Side-chain replacements in a minibinder for a Sulfurimonas response regulator

The target is a response regulator from Sulfurimonas sp.

Target sequence: MDNGKTKNINELIKKAKNISILYAEDEKLLRERTASFFKKIFADVDVAVDGREALDKYMINKYDIVITDIEMPNMDGLELINNIRKLNKEQEIIINSAYTETEFRSEANKYNVTKYIRKPIEINEIIKILGEYIDKINLLSKKDNGR

Starting binder: NVDDLSPADRSLAIDIERMLIASLEVMIRPSIAEMERQAAYAPPSREQLDYLRSLQDKAAMHKRRLAALL

Modelled complex:
Amino acid sequence: MDNGKTKNINELIKKAKNISILYAEDEKLLRERTASFFKKIFADVDVAVDGREALDKYMINKYDIVITDIEMPNMDGLELINNIRKLNKEQEIIINSAYTETEFRSEANKYNVTKYIRKPIEINEIIKILGEYIDKINLLSKKDNGR
Amino acid sequence: NVDDLSPADRSLAIDIERMLIASLEVMIRPSIAEMERQAAYAPPSREQLDYLRSLQDKAAMHKRRLAALL
Repeated sequence: MDNGKTKNINELIKKAKNISILYAEDEKLLRERTASFFKKIFADVDVAVDGREALDKYMINKYDIVITDIEMPNMDGLELINNIRKLNKEQEIIINSAYTETEFRSEANKYNVTKYIRKPIEINEIIKILGEYIDKINLLSKKDNGR
Repeated sequence: NVDDLSPADRSLAIDIERMLIASLEVMIRPSIAEMERQAAYAPPSREQLDYLRSLQDKAAMHKRRLAALL
């Protein structure tokens, strides 16, 4: 990681301080390392080991962005997304998967997933996702308050 | 330069490298498994071998970066 990317992330941290994340990943080491990074970026990060735990947390709390793998035990990511869409059609949902999007993109589009991102999540992709989300929230805020 | 990073920036860089290494290793596993499943019927294609090498090279690079940060 060069100095330029760290500086860009620090600016993004300032913008992300009020953003809450639900992160579902069944691979323990990846889950722990990604959560450690996310907790330095976002205000609130809840972690889930599978879709069942993620859904249980989703029903109790509100999250700005849900990030989920597809292949997980007990309840996979597509089933999780289906259940979330029954509760909130507008939820920002990101699939992060080790597999190519060809096999899963049609299923993801069926559930109106915001974005499909192949592992590993590059830092520039995280920055782009957050920037787009923050711009969306700011636009909605201006629309609500008039111009 | 890693020596110029603040303690907070160094900690963030370490987390980033660790996350990327773990993510690449999760991708390497299914690539190997796919080649193993097809071995009864066909050798790996050049594309499959190049993809696996690309993941392994990236993971090795990030491991070197992590070592420099620790």

All structures and outcomes here come from computation, not from measurement.

Trial 1. The binder receives tyrosine in place of Ser11, leucine in place of Ile16, valine in place of Met19 and arginine in place of Val26. The model suggests that these leave affinity far lower than before. The original residues line the first helix: Ser11 hydrogen-bonds to target Lys40, Ile16 and Met19 share target Phe37, and Val26 meets target Glu27 and Leu30. The variant has no reliable pose, so its contacts cannot be read. The starting design remains the running best.

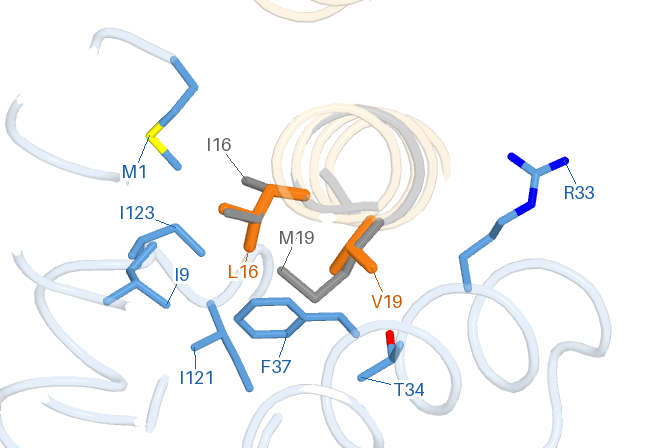
Valine in place of Met19 and leucine in place of Ile16, overlaid on the earlier pose near target Phe37 and Ile123, with old side chains gray, new ones orange and target residues blue. The close-ups each come from a single predicted structure, whose polar contacts are dashed; the text goes by what most predictions agree on, which may be fewer bonds.

Trial 2. Glutamate in place of Asp9, phenylalanine in place of Leu12 and tryptophan in place of Arg29 — predicted call: far worse. Phe12 keeps leucine's contacts with target Ile9, Phe37 and Lys40 and adds Ile41. Glu9, however, loses the hydrogen bond to target Asn10, and binder Met27 leaves target Pro120. Position 29 has no steady partner either way. These losses may outweigh the extra packing, and the variant is dropped.

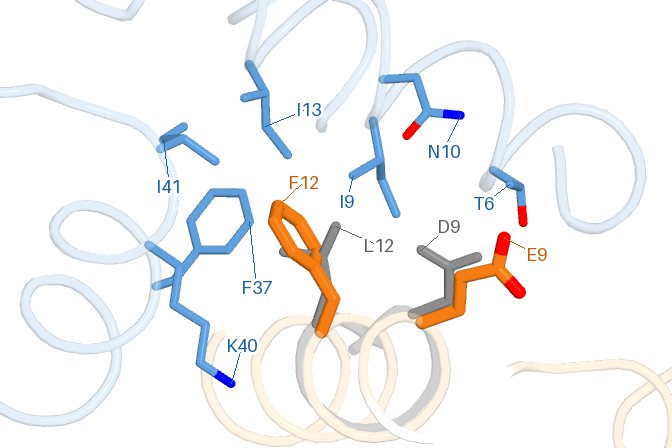
Phenylalanine in place of Leu12 and glutamate in place of Asp9, near target Ile9, Asn10, Phe37 and Ile41.

Trial 3. If the binder is given phenylalanine in place of Leu5 and alanine in place of both Met19 and Arg29, it will likely bind far worse. No dependable pose emerges. Leu5 and Arg29 make little or no contact, which casts suspicion on Met19: a methyl group can hardly span target Arg33, Thr34 and Phe37 as methionine does. The running best stands.

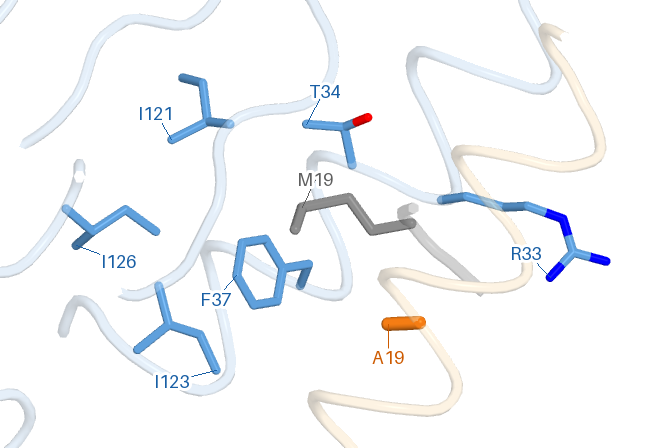
Alanine in place of Met19, near target Arg33, Thr34 and Phe37.

Trial 4. Model output for glutamine in place of Asp9, methionine in place of Leu20 and glutamate in place of both Met19 and Tyr51: greatly impaired binding. The variant cannot be placed with confidence and is discarded. Glu19 would bring charge against target Phe37, a plausible cost, but the hydrogen bonds from Asp9 to target Asn10 and from Tyr51 to target Arg118 are also at stake.

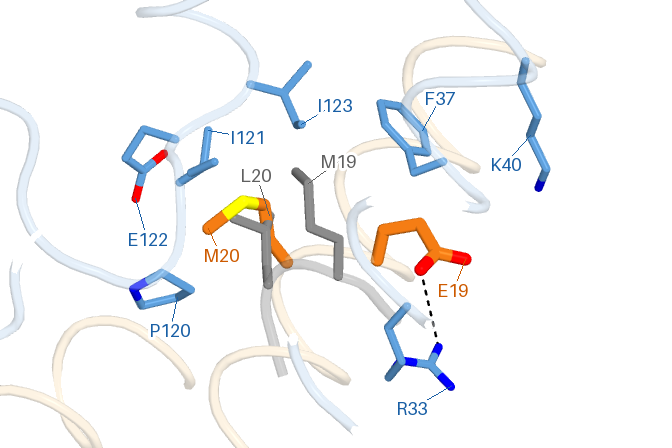
Glutamate in place of Met19 and methionine in place of Leu20, near target Arg33, Phe37 and Ile121.

Trial 5. The model suggests that glutamine in place of Ile16, lysine in place of Ala22 and valine in place of Leu24 leave affinity much lower. The pose is uncertain, and none is kept. Ile16 lies against target Met1, Phe37 and Ile123, and Ala22 against target Leu29 and Leu30; long polar side chains may suit neither nonpolar site.

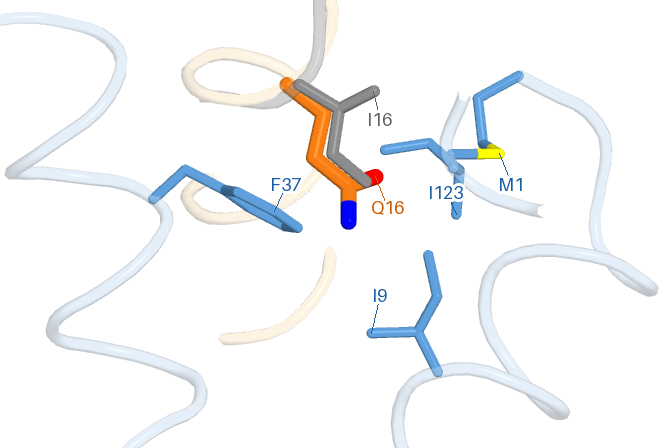
Glutamine in place of Ile16, overlaid on the earlier pose near target Met1, Phe37 and Ile123.

Trial 6. Isoleucine in place of Glu17, arginine in place of Met19 and aspartate in place of Ser23 — predicted call: much worse. No credible complex results. Arg19 would set a positive charge beside target Arg33, and Asp23 a negative one against nonpolar target Pro120. Either could be costly, and the running best is unchanged.

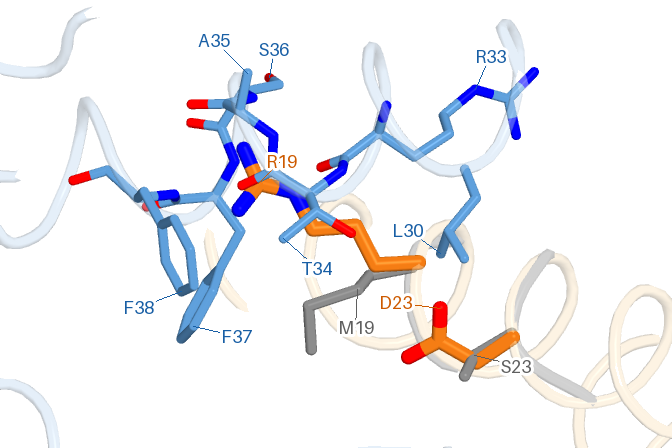
Arginine in place of Met19 and aspartate in place of Ser23, overlaid on the earlier pose near target Arg33, Thr34 and Phe37.

Trial 7. If the binder is given lysine in place of Leu5, glutamate in place of Asp15, tyrosine in place of Ala22 and serine in place of Met27, it will likely bind much worse. Glu15 still hydrogen-bonds to target Ser36 but loses the salt bridge to target Lys40, so matching charge does not guarantee the pairing. Tyr22 trades target Leu30 for Arg33, and Ser27 gives up target Ala98 and Lys119. New contacts around target Ile121 apparently fail to compensate, and the variant is set aside.

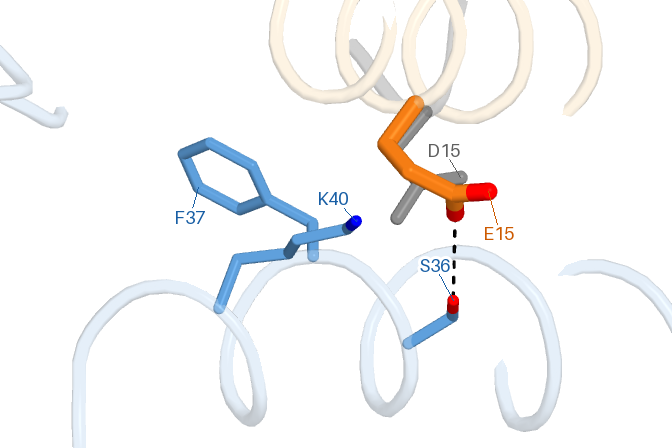
Glutamate in place of Asp15, near target Ser36, Phe37 and Lys40.

Trial 8. Model output for threonine in place of Ile16, aspartate in place of Glu17 and glycine in place of Arg18: improved binding. Thr16, branched like isoleucine, still meets target Phe37 and Ile123, while Asp17 has no steady contact. Gly18 removes a positive charge near target Arg33. Nearby, binder Ala22 reaches Arg33, Leu20 settles against target Ile121, and Ser23 hydrogen-bonds to that isoleucine's backbone. Charge relief or closer seating may contribute, though no replacement is isolated. This becomes the running best.

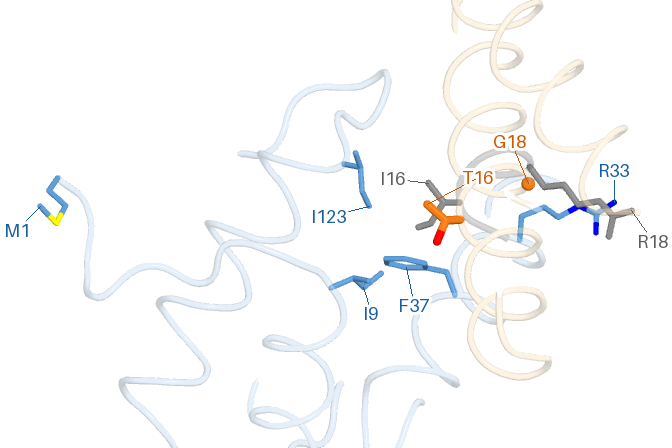
Threonine in place of Ile16 and glycine in place of Arg18, near target Arg33, Phe37 and Ile123.

Trial 9. The model suggests that alanine in place of Leu12, serine in place of Thr16, proline in place of Met19 and glutamate in place of Leu20 leave affinity far lower. The pose is unreliable. Together they strip nonpolar surface from the face that covers target Ile9, Phe37, Ile121 and Ile123, and proline may also distort the helix. None carries forward.

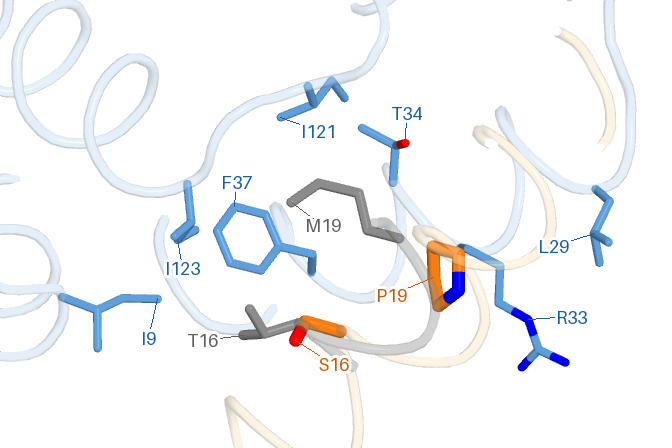
Proline in place of Met19 and serine in place of Thr16, overlaid on the earlier pose near target Phe37, Ile121 and Ile123.

Trial 10. Phenylalanine in place of Leu12, valine in place of Gly18 and leucine in place of Met27 — predicted call: far worse. Phe12 adds target Phe37 and Ile41, Val18 rests on target Arg33, and Leu27 keeps methionine's partners. Only the contact of binder Ala22 with target Leu29 disappears, so the contacts explain little. Phe12 recurs from trial 2, making it a suspect. The running best holds.

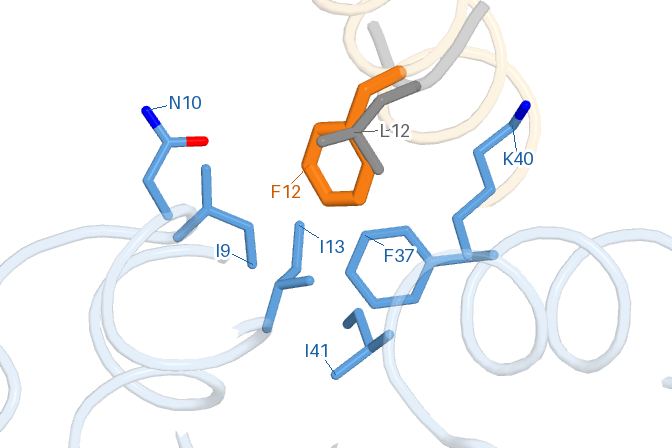
Phenylalanine in place of Leu12, near target Ile9, Phe37, Lys40 and Ile41.

Trial 11. If the binder is given histidine in place of Asp9, asparagine in place of Leu12 and phenylalanine in place of Met19, it will likely bind far worse. The variant finds no convincing pose and is dropped. Asn12 offers target Ile9 a polar group, and a rigid ring may not follow methionine's path among target Thr34, Phe37 and Ile121.

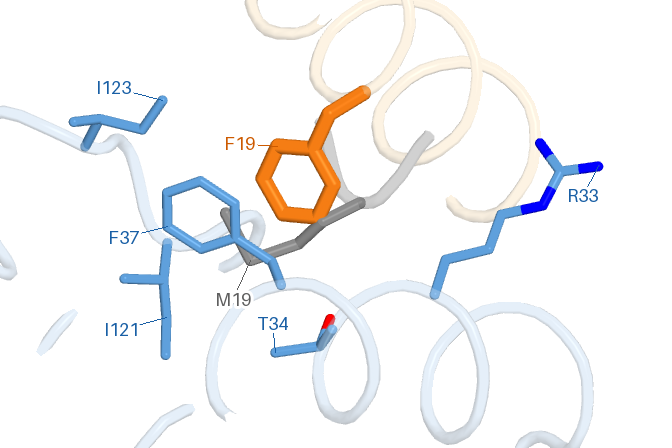
Phenylalanine in place of Met19, near target Thr34, Phe37 and Ile121.

Trial 12. Model output for leucine in place of Met19, histidine in place of Ala22 and tyrosine in place of Val26: severely impaired binding. Again the placement is doubtful. Leucine is a conservative substitute, though branched, and the two rings may crowd target Leu30, which both Ala22 and Val26 touch. None is retained.

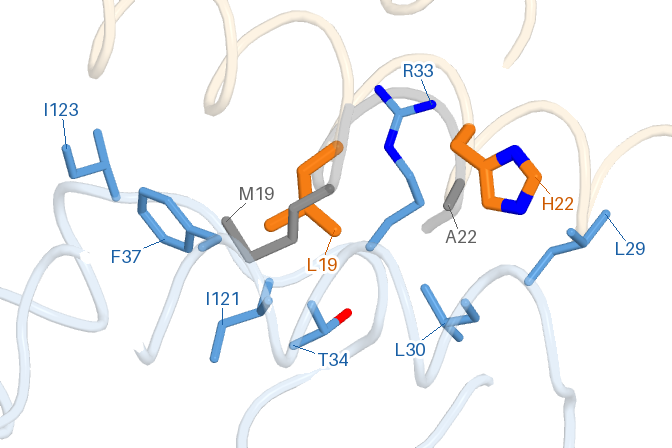
Leucine in place of Met19 and histidine in place of Ala22, near target Leu29, Leu30 and Phe37.

Trial 13. The model suggests that alanine in place of Ser11, serine in place of Asp15 and isoleucine in place of Leu55 leave affinity much lower. No trustworthy pose remains. The first two remove the hydroxyl and carboxylate that hold target Lys40, a plausible cause, although the second helix's contact with target Pro120 through Leu55 is also at stake. The running best stays.

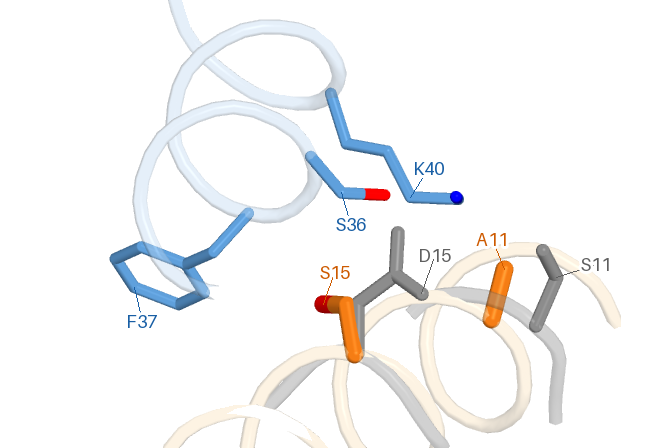
Serine in place of Asp15 and alanine in place of Ser11, overlaid on the earlier pose near target Ser36 and Lys40.

Trial 14. Glutamine in place of Gly18, alanine in place of Leu24, asparagine in place of Gln38 and glutamate in place of Arg65 — predicted call: better. Gln18 lies against target Arg33 without adding charge and should favor a helix more than glycine does. Glu65 gains a hydrogen bond to the backbone of target Met1, while Asn38 has no steady partner. These gains may offset the reduced packing of binder Ala24 and Met27 on target Pro120. All four enter the running best.

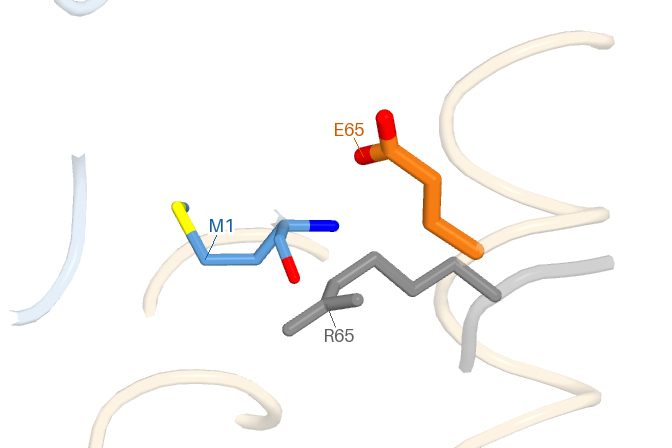
Glutamate in place of Arg65, near target Met1.

Trial 15. If the binder is given tyrosine in place of Leu20, tryptophan in place of Ser23, aspartate in place of Tyr51 and glutamine in place of Glu65, it will likely bind far worse. The pose is unresolved. Leu20 and Ser23 sit against target Ile121, where large rings may not fit, and tryptophan lacks the hydroxyl that can bond to its backbone. The variant is discarded.

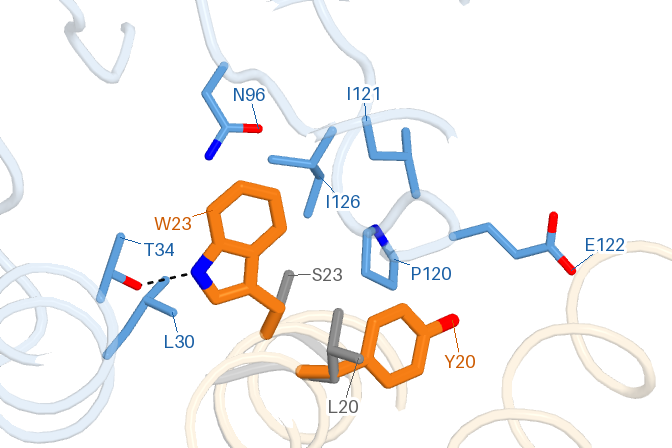
Tryptophan in place of Ser23 and tyrosine in place of Leu20, near target Pro120 and Ile121.

Trial 16. Model output for serine in place of Asn1, glutamate in place of Asp17, arginine in place of Gln18 and aspartate in place of Glu25: essentially unaltered binding. Arg18 restores the like charge beside target Arg33, and binder Asp15 loses its hydrogen bond to target Ser36; the other replaced positions make little or no contact. Charge relief alone therefore seems an incomplete account of trial 8. The running best stands.

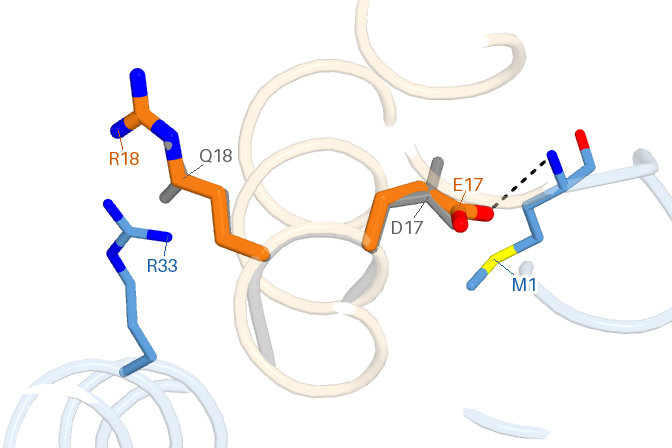
Arginine in place of Gln18 and glutamate in place of Asp17, near target Arg33 and Met1.

Trial 17. The model suggests that glutamate in place of both Ala8 and Asp57, with tryptophan in place of Ser54, leaves affinity about where it was. Neither glutamate finds a steady partner. Trp54 reaches target Pro120 from the second helix, but this extra packing brings no evident benefit, and none is adopted.

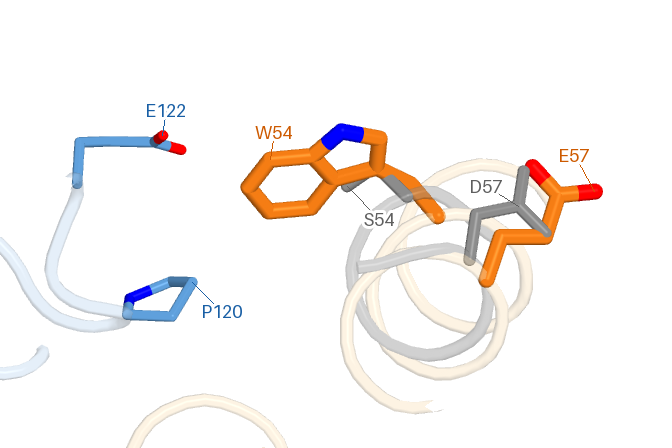
Tryptophan in place of Ser54 and glutamate in place of Asp57, near target Pro120 and Glu122.

Trial 18. Serine in place of Asn1, lysine in place of Pro30 and valine in place of Leu55 — predicted call: better. Ser1 only brushes target Asn3, and Val55 keeps the contact with target Pro120. Lys30 forms a salt bridge with target Glu71, where proline had no steady partner. Binder Arg29 also pairs with target Glu27, and Met27 regains Pro120. The charge pairs and the removal of a helix-straining proline are plausible contributors, though untested separately. All three are kept.

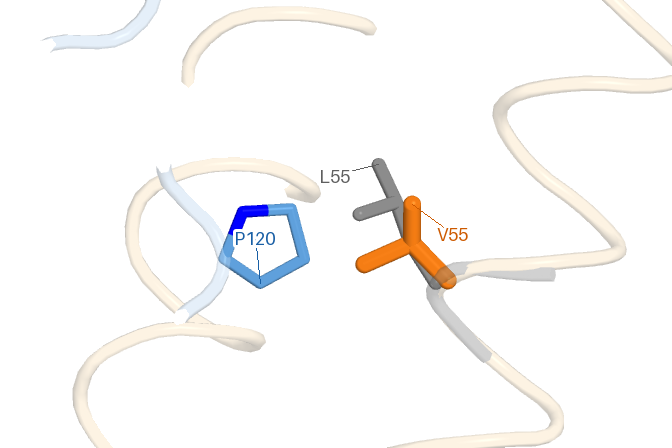
Valine in place of Leu55, near target Pro120.

The best design overall combines trials 8, 14 and 18. It has a confidently modelled interface and is predicted to bind far better than the starting design.

Final binder: SVDDLSPADRSLAIDTDQMLIASAEVMIRKSIAEMERNAAYAPPSREQLDYLRSVQDKAAMHKRELAALL

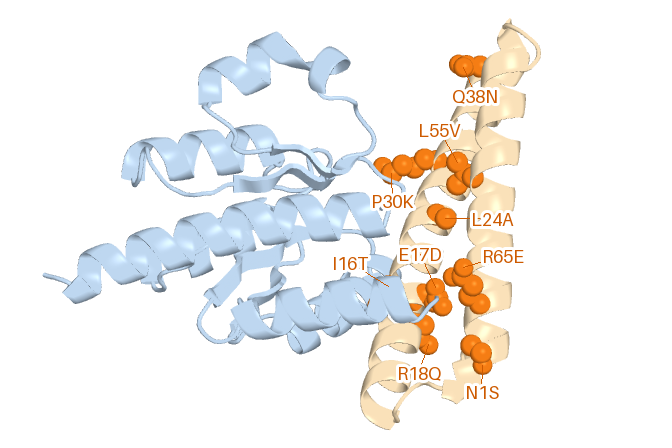
The whole final complex, with the target pale blue, the binder pale orange and side chains that differ from the start as orange spheres.

The predictions favor a helix with a nonpolar middle and polar anchors at both ends. Binder Leu12, Thr16, Met19 and Leu20 cover target Ile9, Phe37, Ile121 and Ile123. Compact Ala22 and Val26 meet target Leu30, small Ser23 bonds to the backbone of target Ile121, and Met27 and Val55 lie against target Pro120. At one end, binder Asp9 bonds to target Asn10, and Ser11 and Asp15 hold target Lys40. At the other, binder Arg29 and Lys30 pair with target Glu27 and Glu71, while Lys58 on the second helix pairs with target Glu122. Binder position 18 accommodates glycine, glutamine or arginine.

The predictions disfavor variants that replace binder Met19, Leu12 or Asp15, enlarge Ala22, Ser23 or Val26, or put charge into the nonpolar middle. Because the replacements come in groups, these preferences are inferences; the most consistent is to keep the flexible, unbranched methionine at position 19.